The starting design is a 119-residue nanobody (VHH) set against a largely helical face of a YCII-related domain-containing protein from Leptospirillum ferrooxidans. All structures and outcomes here are computed, not measured.

Target: MVLYTVVIRYAKSREEVGAVVESHRAYLDGFIENGMLLASGPLETGDGGILWVRANSRESLMEMIEGDPYSLSGVAEFSVLGFDVKKLAPGMVSTLSV

Starting design: QVKLEESGGGLVQAGRSLRLSCAASEHIDSLFLMGWFRQAPGKERESVAVIIISKDVTSYADSVKGRFTISRDNAKKTLYLQMNSLKPEDTAVYYCAAGGKSDPRWDSWGQGTQVTVSS

Numbering is sequential along each chain, not an antibody scheme. In CDR1, binder F32 covers target G30, and binder L33 meets target Y27 and F31. CDR2 lies across target S23, A26, Y27, P69 and L72. In CDR3, P104 rests against target G30, F31 and N34, while binder W106 hydrogen-bonds to target Y27 and touches target E63 and G67. The framework also takes part: F37, R45 and S47 gather around target E66, and binder D62 forms a salt bridge with target K12.

## Candidate 1

The replacement is F32->L. This binder is predicted to bind far more weakly than the start. The CDR1 ring lay over target G30, and with leucine no reliable pose emerges. A flat ring may suit that exposed backbone better than a branched side chain does. F32 stays.

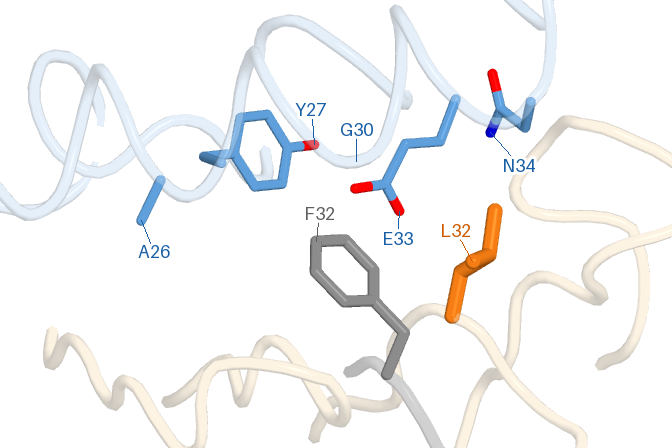
F32->L near target Y27, G30 and E33, with the old side chain gray, the new one orange and target residues blue. Dashes in these pictures mark polar contacts in a single prediction; a bond that most other predictions lack is treated as absent in the text.

## Candidate 2

The V57->S + G99->R variant is modelled as binding far less tightly and is dropped. Binder V57 touched target S23, while G99 in CDR3 had no stable partner. The variant finds no dependable placement, and neither replacement can be blamed alone.

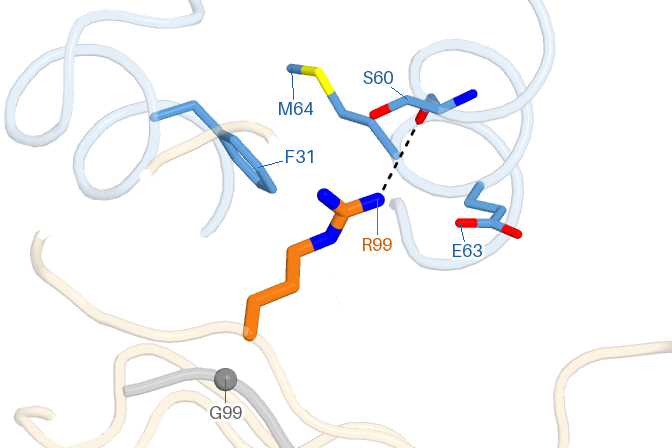
G99->R with target F31, S60, E63 and M64.

## Candidate 3

Carrying S102->R + D107->S, the nanobody is predicted to be a stronger binder and becomes the working design. In CDR3, position 102 only grazes target N34 before and after, and position 107 remains without a lasting contact. The contacts do not explain the gain.

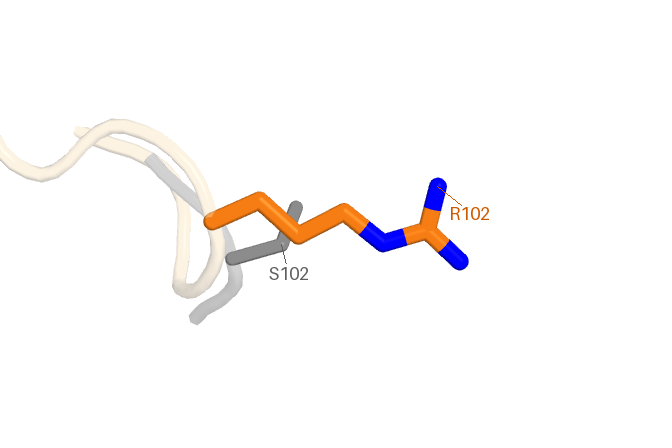
S102->R, with no target residue close enough to draw.

## Candidate 4

In predicted binding, K101->G makes the binder far inferior to the working design. This CDR3 lysine had no steady hold on the target, yet the pose becomes uncertain without it. Glycine may make the loop too flexible, especially following binder G99 and G100. K101 stays.

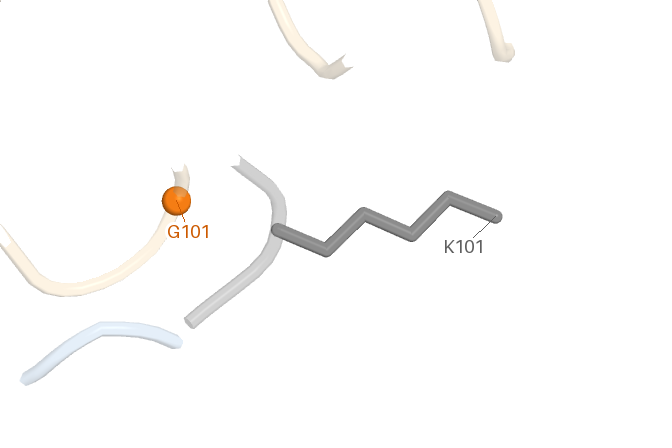
K101->G, with no target residue within drawing range.

## Candidate 5

Next is V57->L. This binder is expected to bind more strongly than the working design, and the leucine is kept. The CDR2 contact moves from target S23 to E22, although binder K55 loses a salt bridge to target D29. The longer side chain plausibly reaches the glutamate's nonpolar stem.

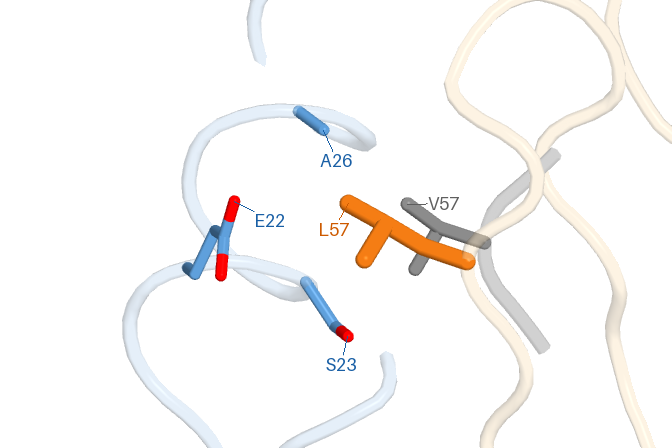
V57->L beside target E22, S23 and A26.

## Candidate 6

The T58->N + R105->L variant is predicted to bind about as tightly as the working design and is not adopted. Position 58 in CDR2 still only brushes target S23. In CDR3, arginine touched target M36, whereas leucine also reaches target F31, S60 and M64, a mostly hydrophobic patch. Losses elsewhere may offset this: binder R45 and W106 let go of target E63, and binder V50 leaves target G67.

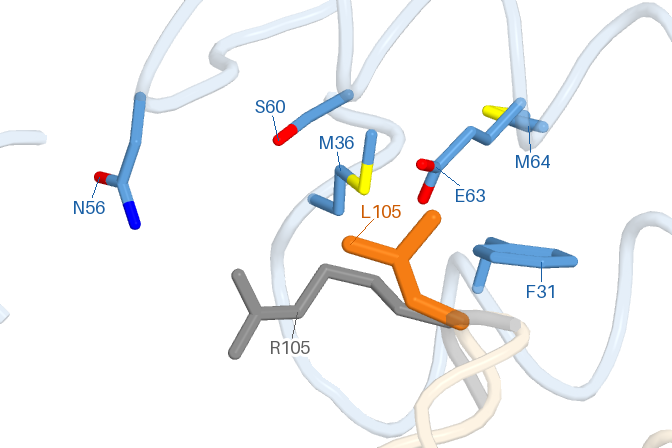
R105->L among target F31, M36, S60 and M64.

## Candidate 7

With K55->V + R105->M, the nanobody is computed to be a weaker binder, so neither is kept. Position 55 in CDR2 skims target A26 either way. Methionine extends the contact at 105 from target M36 to F31, S60 and M64 as well. That wider contact leaves the decline unexplained.

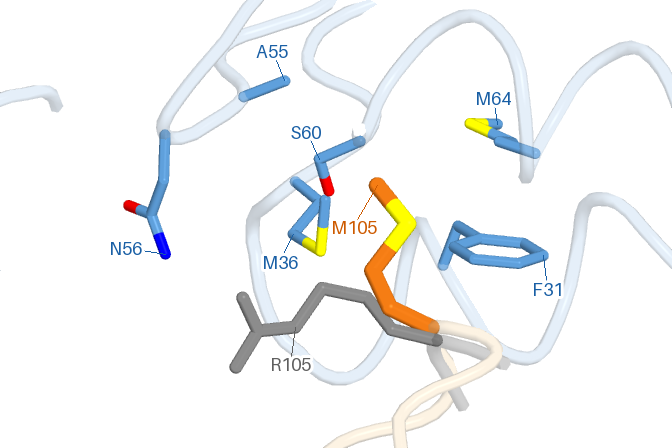
R105->M among target F31, M36, S60 and M64.

## Candidate 8

For modelled binding, K101->G, now alongside L57, leaves the binder far behind the working design. Glycine lightly touches target G30 and N34 where lysine had no stable contact. However, binder P104 comes off target G30 and F31, and binder F32 off target Y27. This suggests that K101, which stays, supports the loop's shape.

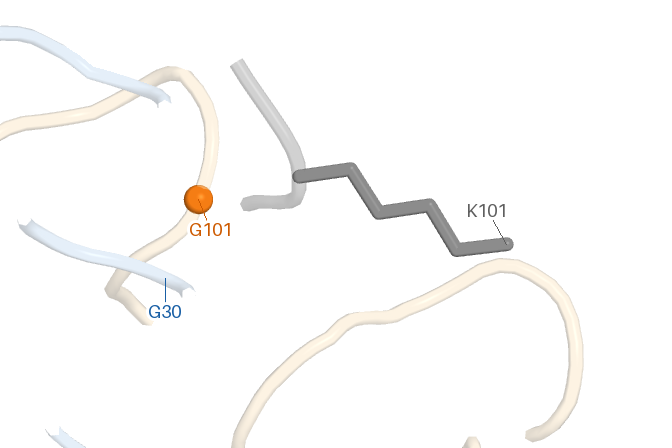
K101->G near target G30.

## Candidate 9

The replacements are L57->P + T58->A. This binder is predicted to bind far more weakly and is set aside. Proline trades leucine's contact with target E22 for a glancing one with S23, and alanine loses threonine's faint touch on that serine. Lost packing or a proline-distorted CDR2 backbone could be responsible, but the replacements cannot be separated.

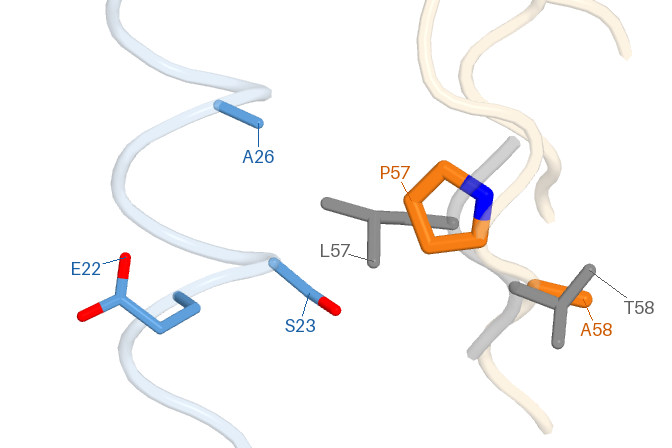
L57->P + T58->A beside target E22, S23 and A26.

## Candidate 10

The V50->P + I52->V variant is expected to bind less tightly and is not retained. In CDR2, position 50 keeps target L72 but loses G67, while position 52 still meets target A26 and Y27. The pose shifts, giving binder R105 a salt bridge to target E63. Meanwhile binder F37 leaves target E66 and binder R45 loses its bridges to target E63 and E66, which may outweigh the gains.

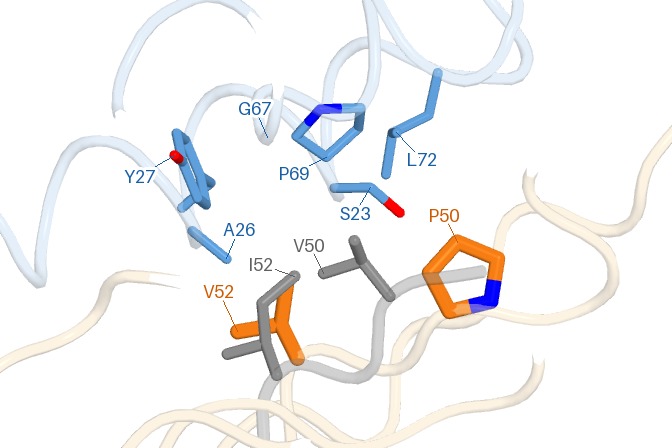
V50->P + I52->V with target A26, Y27, G67 and L72.

## Candidate 11

Carrying F32->K, the nanobody is predicted to be a weaker binder, and the working design stands. The ring's contacts with target Y27 and G30 give way to a salt bridge with target E33, and binder D103 gains a hydrogen bond to target N34. These polar contacts apparently do not repay the lost aromatic packing here.

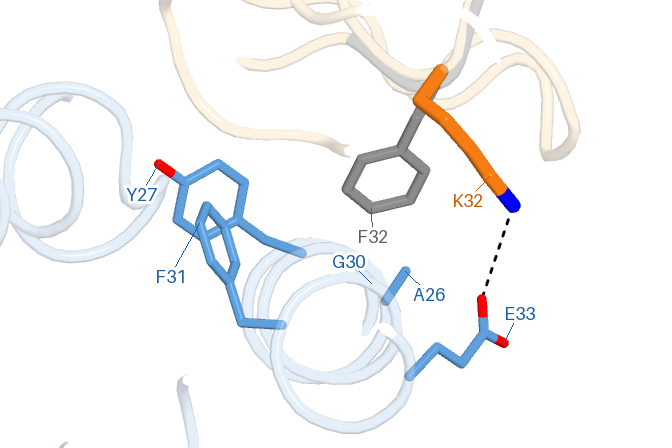
F32->K near target Y27, G30 and E33.

## Candidate 12

In computed binding, L33->I + L57->A is far inferior to the working design and is dropped. Isoleucine keeps target Y27 but loses F31, while alanine still touches target E22. CDR2 gains contacts, including a bridge from K55 to target D29, but framework F37 and R45 lose their hold on target E66, and R45 its bridge to target E63. The altered side chains may seat the binder differently.

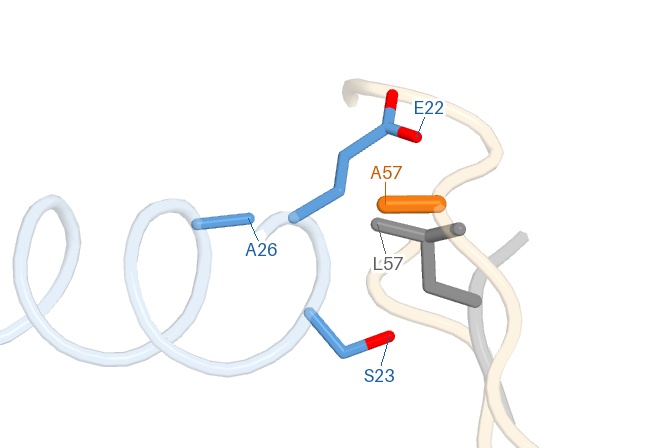
L57->A beside target E22, S23 and A26.

## Candidate 13

Here the pair is F32->L + L33->M. This binder is modelled as binding far more weakly and is discarded. The original CDR1 residues covered target Y27, G30 and F31; the variant has no trustworthy pose. F32->L behaved similarly alone in the starting design, so methionine's effect is unknown.

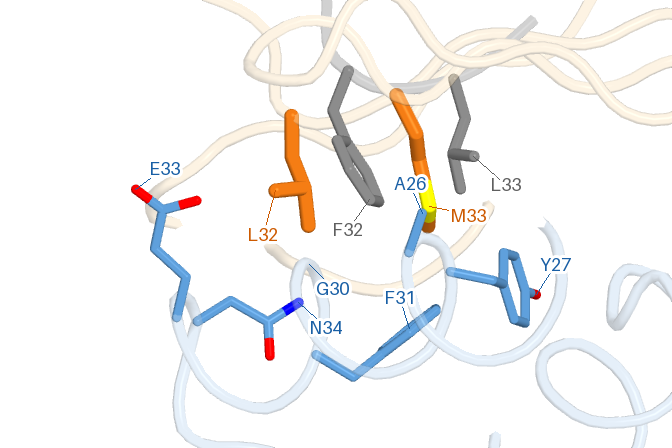
F32->L + L33->M near target Y27, G30 and F31.

## Candidate 14

The S59->L + R105->Q variant is predicted to bind far less tightly and is not kept. At position 59, leucine adds target S23 and L72 to serine's contact with P69, while glutamine at 105 retains target M36. Binder S47, V50 and L57 lose their packing against target E66, G67 and E22, respectively. Extra bulk may wedge CDR2 away, though leucine is not tested alone.

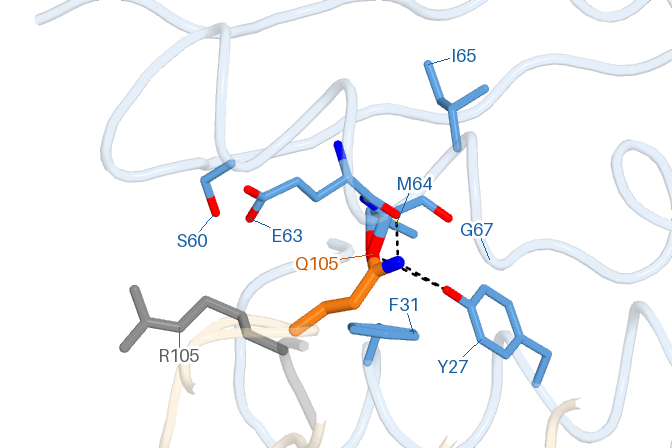
R105->Q with target F31, S60, E63 and M64.

## Candidate 15

With L33->A + W106->Y, the nanobody is expected to be a weaker binder, and both original residues stay. Alanine no longer reaches target Y27 or F31. Tyrosine keeps target G67 but lacks tryptophan's hydrogen bond to target Y27 and its contact with E63. New hydrogen bonds form elsewhere, but binder F37 and R45 release target E66. The smaller side chains probably underfill the interface.

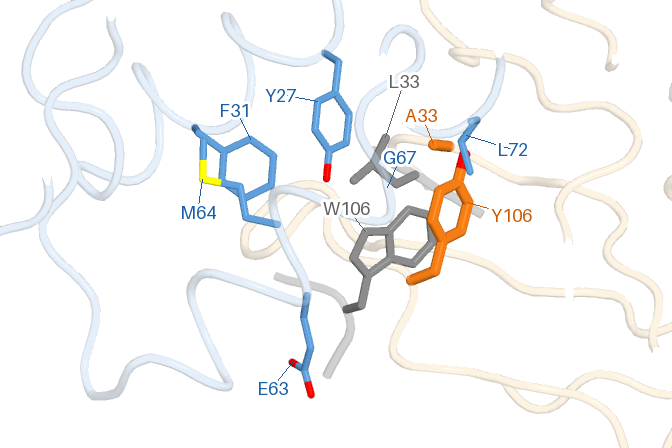
L33->A + W106->Y with target Y27, F31, E63 and G67.

## Candidate 16

In predicted binding, F32->K + R105->P makes the binder superior to the working design, and both are carried forward. Lysine gives up target Y27 and G30 without finding a stable partner. Proline nestles against target F31, M36, S60, E63 and M64, where arginine met only M36. CDR3 rearranges its contacts: P104 leaves target G30, F31 and N34, the backbones of binder G100 and K101 hydrogen-bond to target N34, and binder R102 reaches target G35.

Since F32->K alone fared worse on the same working design, the gain points to proline. Leucine and methionine, each paired with another replacement, reached much the same patch without improvement, so proline's backbone constraint may matter beyond its hydrophobicity.

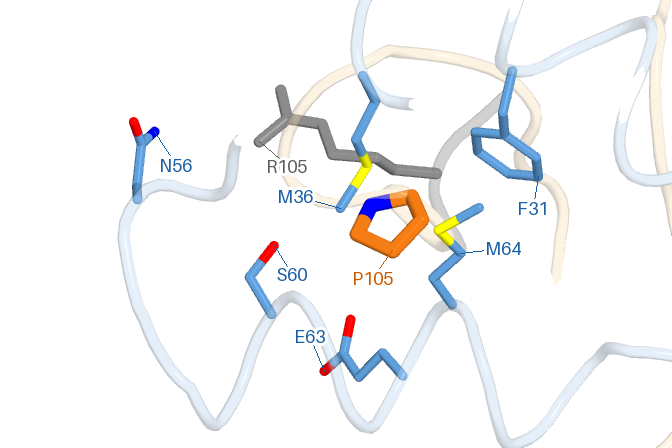
R105->P among target F31, M36, S60, E63 and M64.

## Candidate 17

The replacements are I52->W + W106->R. This binder is predicted to bind far more weakly and is rejected. Isoleucine sat against target A26 and Y27, while W106 lay on target E63 and G67 and hydrogen-bonded to the E63 backbone. No reliable pose remains, perhaps through crowding at 52, a charge replacing the aromatic ring at 106, or both.

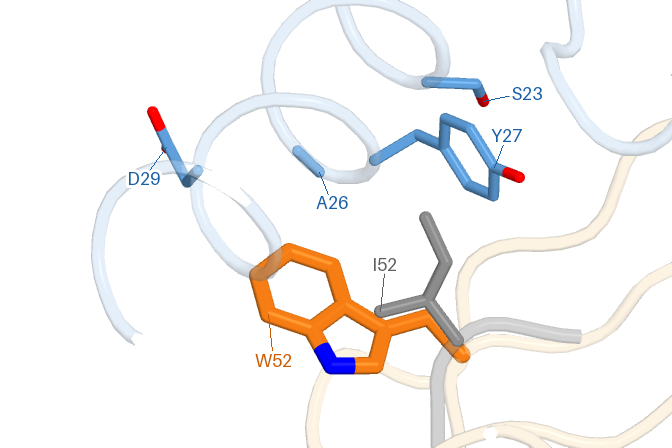
I52->W laid onto the earlier design's pose, near target S23, A26, Y27 and D29.

## The resulting design and the target's preferences

The best design overall is candidate 16, carrying F32->K + V57->L + S102->R + R105->P + D107->S. It is predicted to bind far more strongly than the start, with a confidently modelled interface.

Final design: QVKLEESGGGLVQAGRSLRLSCAASEHIDSLKLMGWFRQAPGKERESVAVIIISKDLTSYADSVKGRFTISRDNAKKTLYLQMNSLKPEDTAVYYCAAGGKRDPPWSSWGQGTQVTVSS

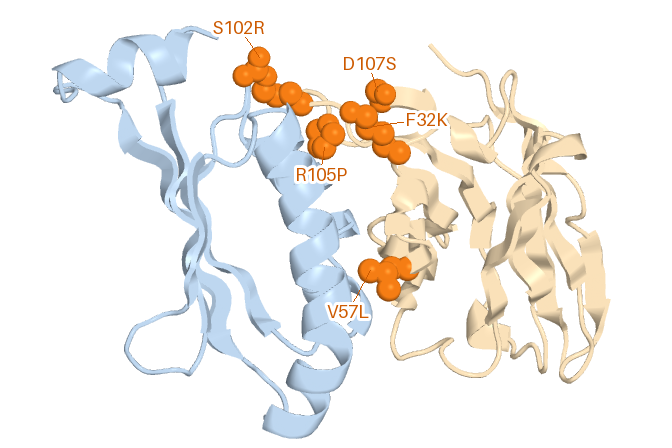
The final complex, with the target pale blue, the binder pale orange and side chains that differ from the start as orange spheres.

The predictions favor aliphatic side chains along the target's E22 to F31 stretch: binder L33 against target Y27 and F31, I52 against target A26 and Y27, and L57 against target E22. In CDR3 they favor proline at 105 on the patch around target M36 and M64, tryptophan at 106 over target E63 and G67, and a backbone that can hydrogen-bond to target N34.

They also favor preserving the framework contacts, with F37, R45 and S47 around target E66 and D62 paired with target K12. These positions are never replaced, but candidates that loosen the hold on target E66 fare worse despite new contacts elsewhere.

The predictions disfavor glycine at binder position 101 and leucine at 32, and lysine at 32 succeeds only alongside P105. On the weaker evidence of paired replacements, they also argue against proline at 50 or 57, added bulk at 52 or 59, and smaller side chains at 33, 57 or 106.